Scientist: The target is an NAD(P)H-dependent oxidoreductase from Bacteroidota, possibly just one domain of it.

Target sequence: MNRAAKGIIILGSARNDGNAARLAADLAALSACPVVDLSNYHIGFYDYAHSYSANDDFRPLMEMLIGGYEHWLMATPVYWYAMSAPMKVFFDRLTDLLTIEKGLGRQLRGKALSVATVSNGDHLGDAFWLPFSSTAQYLGMSFKGGLHTEPGATSSITLSRFLQQTGFPLQLGRR

Starting minibinder: DDEDDDEIYDEMHDLAEDFSRASKAIQKYRRLRESGSANAASDERLRRLQAARQRAVREAREADERFS

Computed backbone of the complex, before any changes:
């Protein structure tokens, strides 16, 4: 049908030079997909009155992500058995797509969501993944899977296999 | 010297890269406003950049719809 589904890596990290940023860069190199670093944008907390700063970037960022990409790969460290605070703020703001931005929210239907995370040691249970898979389901997206990695210990073969298994773009070398 | 990769890159626009470049420019003018140094010219440049960023998203979406 379409040639290749367009993918984008969405990085939610407290540190631009940390392990999650390295994971996102490794995935970008293997996929040739762009990275959006949430720390470069002003995204305020969800507000029940929908009263956001004129400088708030969430809506234009959503228009770009929804309009341009079919597969969102979330990249986050693990903090206290959960996604990072920047990633959680992003997810909380998805609530706007159910209320004041329903038109954008309907365009999420059929898109794919995958998650890659990094921490020392894999102590993650179902509770870590459930917010991602349940949110995807509620928004009409397809959750394609999650991968836990360790700093400096996860091979490119493991990352490539994950991209292949989830259907996220994987660039094969050519000679 | 001729950078063929740069020319190819210019012809094959990446929406996320264009969005990020516009957003960086927007941030410069937001800082000017926050510092109290903005004027009518810099405010107009900010509005034009915001509109251009939004237009790039719309044009990319419309192009995809034509090819789907």

Colleague: Nothing here is measured in a lab; structures and outcomes alike are computed predictions.

Scientist: If the binder carries D64S, how does it fare against the starting design?

Colleague: Likely better, so it becomes the baseline. In the binder's second helix, D64 forms a salt bridge with target K6 but sits near the negatively charged E70. Serine rests against target K6 and G68, and relief from that repulsion may outweigh the lost bridge.

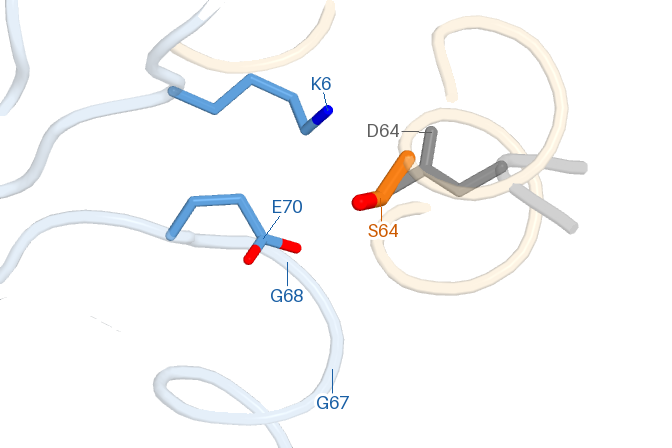
D64S near target K6, G68 and E70, with the old side chain gray, the new one orange and target residues blue. Throughout, dashed lines are the polar contacts of just the one model drawn; a bond that most other predictions lack is treated as absent in the text.

Scientist: True or false: Q27R, in the binder's first helix, would outperform the baseline.

Colleague: False, the predictions are about level, so the baseline stands. Glutamine hydrogen-bonds to target D57, while arginine lies against target N40 and bonds to its backbone, apparently an even trade.

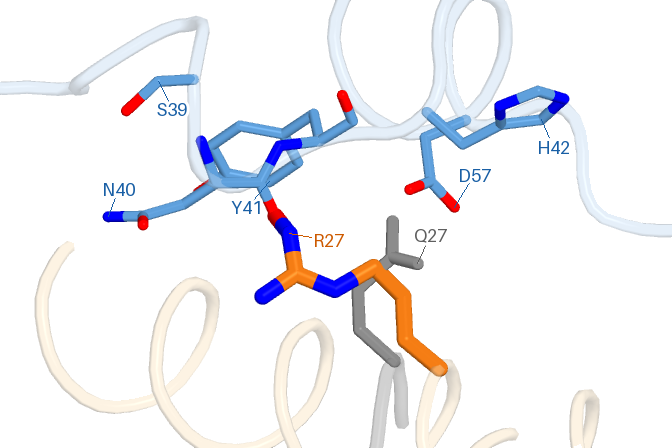
Q27R with target N40, Y41 and D57.

Scientist: Suppose we introduce V57R in the second helix. What happens to binding?

Colleague: Predicted binding falls sharply. Valine nestles against E63 and M64 on a target helix, whereas arginine leaves the model unable to place the binder reliably. A long, charged side chain probably fits poorly there.

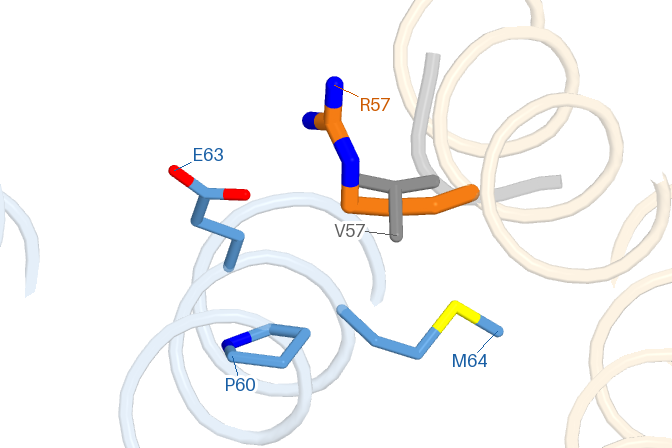
V57R with target P60, E63 and M64.

Scientist: True or false: with R61I, one turn along, the binder no longer binds as well.

Colleague: True, it is predicted to bind far less well. Both side chains touch target G67, but only arginine hydrogen-bonds to target Q107. Losing that polar reach may explain the drop, despite new contacts elsewhere.

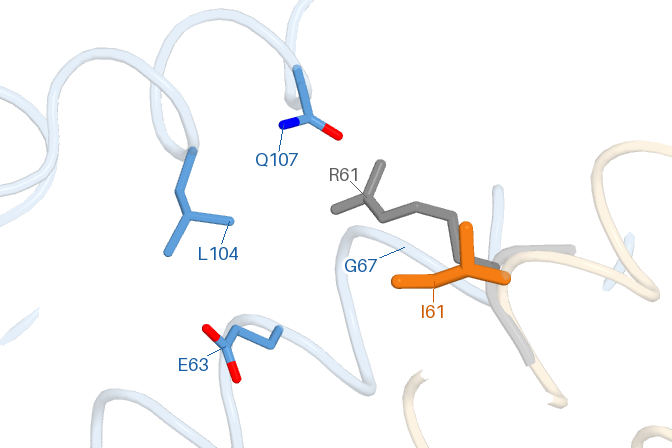
R61I with target G67, L104 and Q107.

Scientist: Is R53S expected to keep, gain or lose binding?

Colleague: Likely to lose a great deal. From the second helix, R53 forms a salt bridge with target D57 and leans on P60. With serine, no dependable binding arrangement emerges, which suggests that arginine's charge and length anchor the binder.

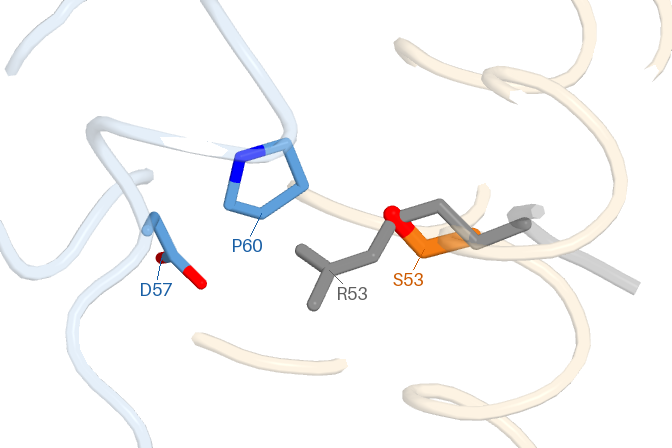
R53S with target D57 and P60.

Scientist: How would you classify binding with S20A and R61Y together: increased, decreased or unchanged?

Colleague: Decreased, in the prediction. In the first helix, alanine only grazes target Y41, to which serine hydrogen-bonds. Tyrosine keeps the contact with target G67 but loses the Q107 bond. The binder also shifts, and neither mutation can be blamed alone.

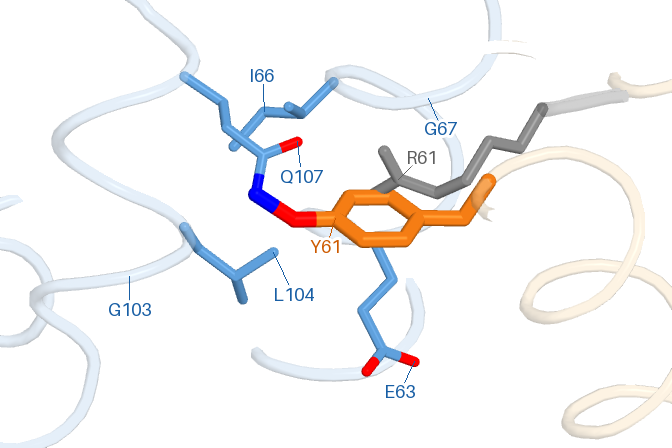
R61Y with target E63, G67 and Q107.

Scientist: How would A16N with Q27E, both in the first helix, compare with the baseline?

Colleague: Likely worse. Asparagine touches target P34 just as alanine does, but glutamate has no lasting partner where glutamine bonds to target D57. Binder R30 and E34 also lose hydrogen bonds to target N55. Repulsion from D57 is plausible, though this step cannot separate the mutations.

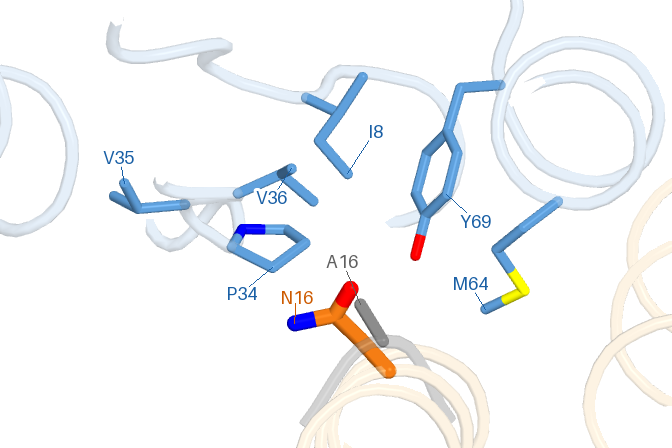
A16N with target P34, V36 and Y69.

Scientist: True or false: S20D would outperform the baseline.

Colleague: True, according to the prediction, and it is carried forward. Aspartate keeps serine's hydrogen bond to target Y41, adds bonds to N40 and the D37 backbone, and touches V36. Its carboxylate seems well suited to this cluster of hydrogen-bond donors.

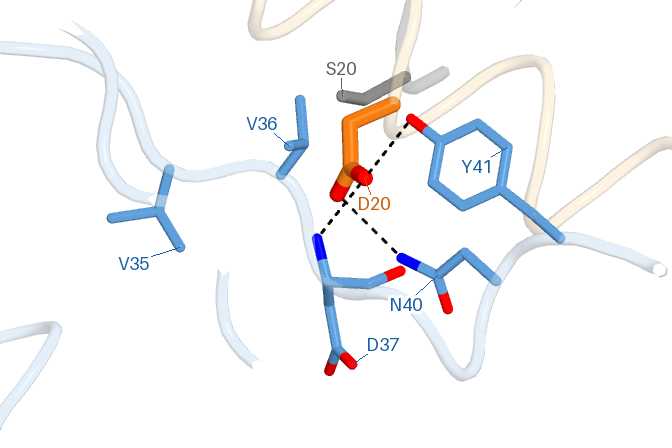
S20D with target V36, D37, N40 and Y41.

Scientist: With D20 in place, what does Q27R do to binding?

Colleague: Predicted binding decreases. Q27 now lies against target N40 and Y41, hydrogen-bonding to both the N40 backbone and D57. Arginine keeps the packing but exchanges those bonds for one to the target's S39 backbone, evidently a poorer deal.

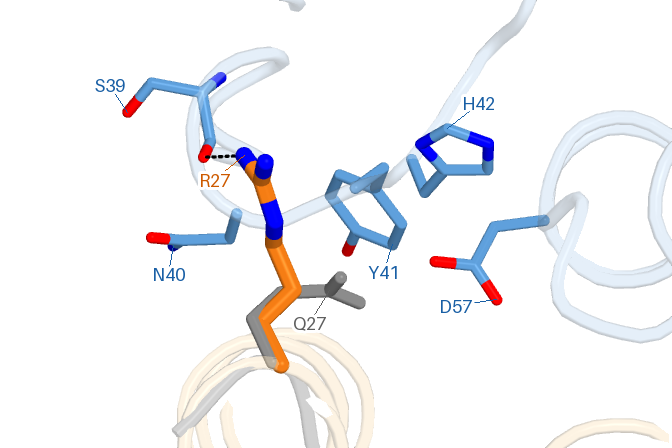
Q27R with target S39, N40, Y41 and D57.

Scientist: True or false: R61L leaves the binder binding less well.

Colleague: True, as modelled. Like isoleucine and tyrosine, leucine touches target G67 without bonding to Q107. That shared loss points to the hydrogen bond, though the contacts don't explain why isoleucine costs more.

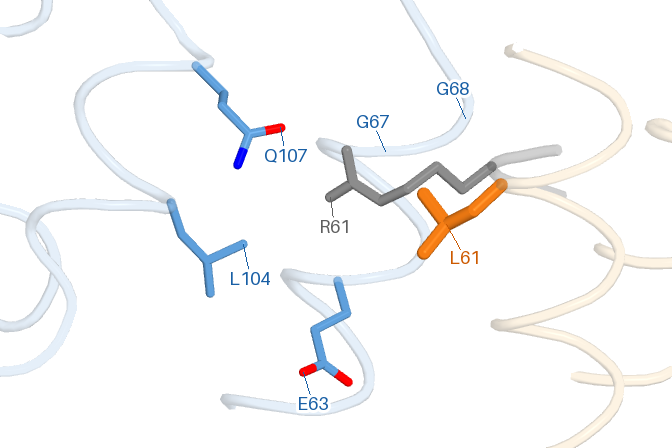
R61L with target G67, L104 and Q107.

Scientist: Should M12L, in the first helix, keep, gain or lose binding?

Colleague: It is expected to gain, and it joins the baseline. Methionine sits against target G68 and Y69, leucine against K6 and Y69, and the backbone bond to Y69 survives. Binder Y9 also gains a bond to the target's A4 backbone. The shorter, branched hydrophobe may fit more snugly.

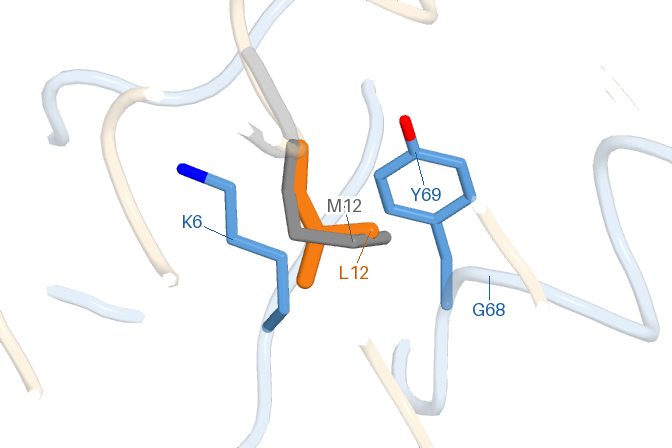
M12L with target K6, G68 and Y69.

Scientist: On this baseline, is binding with Q27R increased, decreased or unchanged?

Colleague: Predicted to decrease. Arginine bonds to the target backbone at S39 and Y41, but gives up glutamine's bonds to N40 and D57. Added backbone bonds near the binder's C-terminus apparently don't compensate.

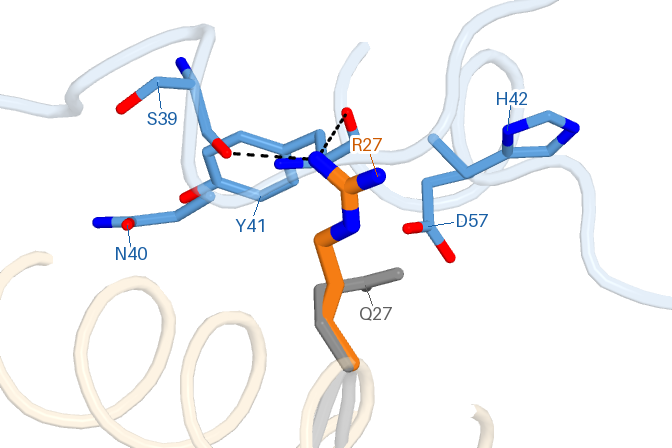
Q27R with target S39, N40, Y41 and D57.

Scientist: Were the first helix to carry F19W, how would the binder fare?

Colleague: Likely far worse. Phenylalanine sits in a hydrophobic patch made of target Y41, P60, L61 and M64. With tryptophan, the model finds no convincing placement for the binder, so the larger ring probably overfills that space.

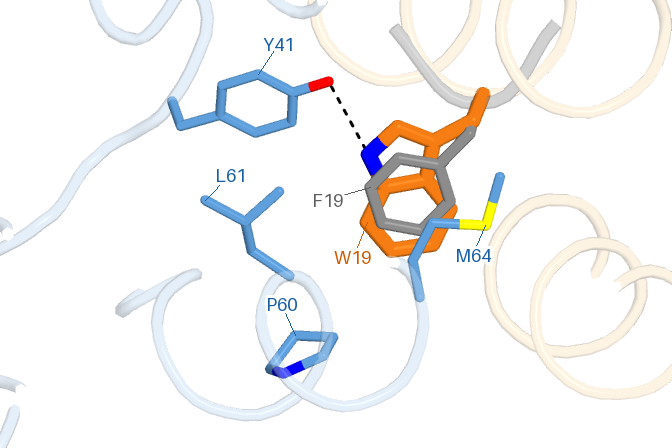
F19W with target Y41, P60, L61 and M64.

Scientist: True or false: L12D would beat the baseline.

Colleague: False, it is predicted to fall far short. Aspartate keeps none of leucine's hold on target K6 and Y69, and binder Y9 and H13 lose contacts too. A short, charged group seems unable to replace hydrophobic packing, even with a lysine available.

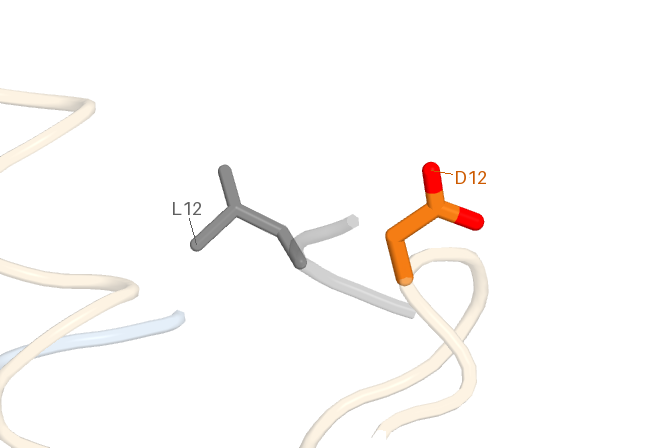
L12D, with the old binder laid onto the new pose and no target residue close enough to draw.

Scientist: Say we combine D5N and A16G in the first helix. What happens?

Colleague: Predicted binding stays about the same, so neither is kept. D5 only brushes target R3, and asparagine finds no regular partner. Glycine loses alanine's packing against target P34 and Y69, but its backbone bonds to Y69, while binder E17 gains contacts with P34 and V35. These shifts may cancel.

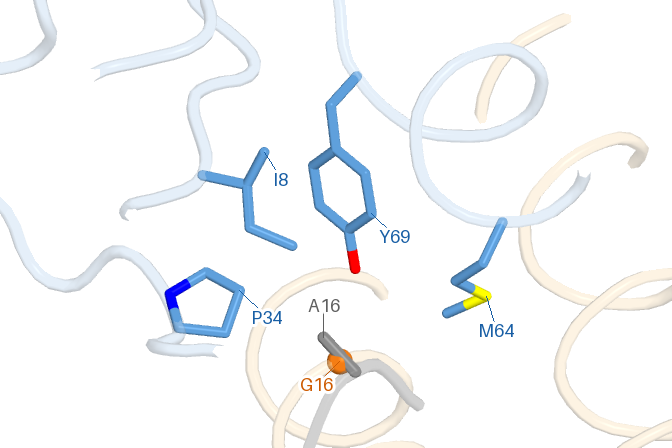
A16G with target P34, M64 and Y69.

Scientist: True or false: with Y9M and F67Y, the binder no longer binds as well.

Colleague: False, it is predicted to bind better, and both enter the baseline. In the first helix, methionine still touches target K6 but drops Y9's hydrogen bonds to K6 and the A4 backbone. In the binder's tail, F67 rests against target R3 and A4; tyrosine rests against R3 and K6 and bonds to the A4 backbone, plausibly through its hydroxyl. Binder H13 also gains a bond to target Y69. The credit belongs to the pair.

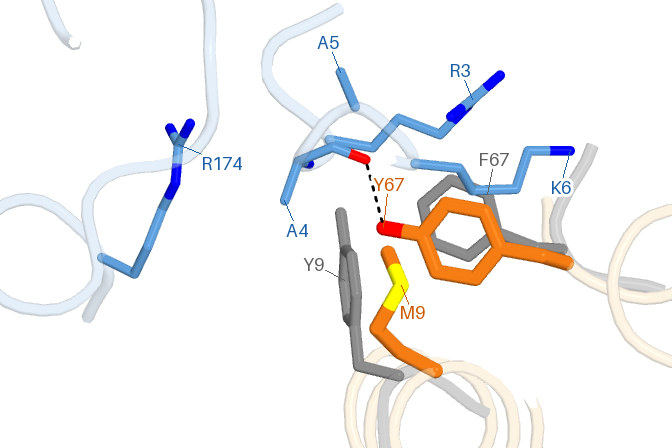
Y9M and F67Y with target R3, A4 and K6.

Scientist: With those included, would Q27R keep, gain or lose binding?

Colleague: Likely lose it, so glutamine stays. Arginine again trades bonds to target D57 and the N40 backbone for one to the S39 backbone, and binder H13 loses hold of target Y69. Glutamine seems the better fit once it bridges N40 and D57.

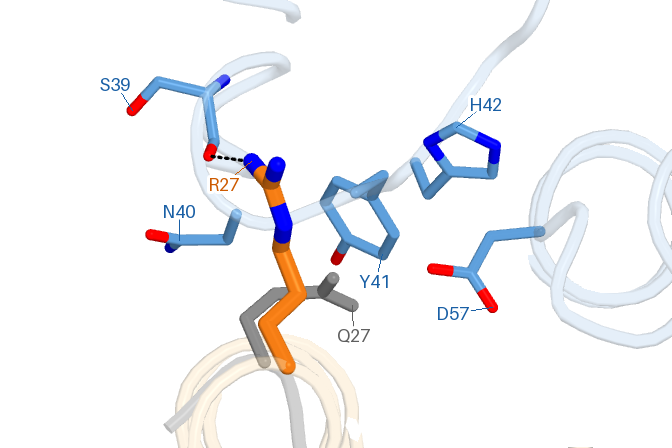
Q27R with target S39, N40, Y41 and D57.

Scientist: Which design comes out best overall?

Colleague: The one carrying D64S, S20D, M12L, Y9M and F67Y. It is predicted to bind far better than the start, with a confidently modelled interface.

Final sequence: DDEDDDEIMDELHDLAEDFDRASKAIQKYRRLRESGSANAASDERLRRLQAARQRAVREAREASERYS

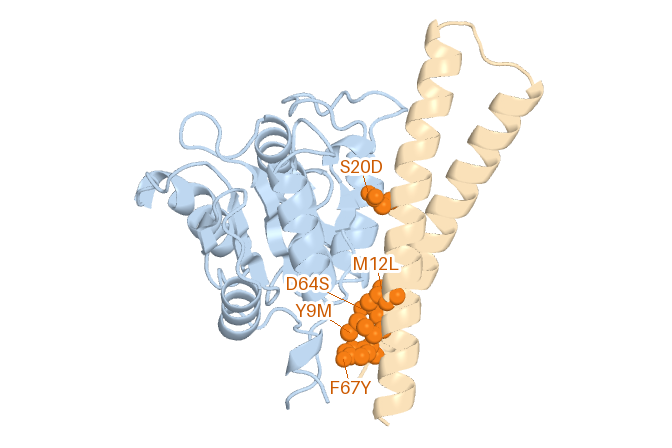
The final complex, with the target pale blue, the binder pale orange and side chains that differ from the start as orange spheres.

Scientist: So what does this target want from a binder?

Colleague: The predictions favor well-sized hydrophobes on the binder: F19 against target Y41, P60, L61 and M64, V57 against E63 and M64, and L12 against K6 and Y69. Around them, they favor polar partners: binder D20 for target D37, N40 and Y41, Q27 for N40 and D57, R53 for D57, and R61 for Q107. A small, neutral S64 suits the target's K6 and G68 region, and the M9 and Y67 pair suits its N-terminal loop.

They disfavor tryptophan at binder position 19, aspartate at 12 or 64, arginine at 57, serine at 53, hydrophobic replacements for R61, and arginine at 27 once D20 is present.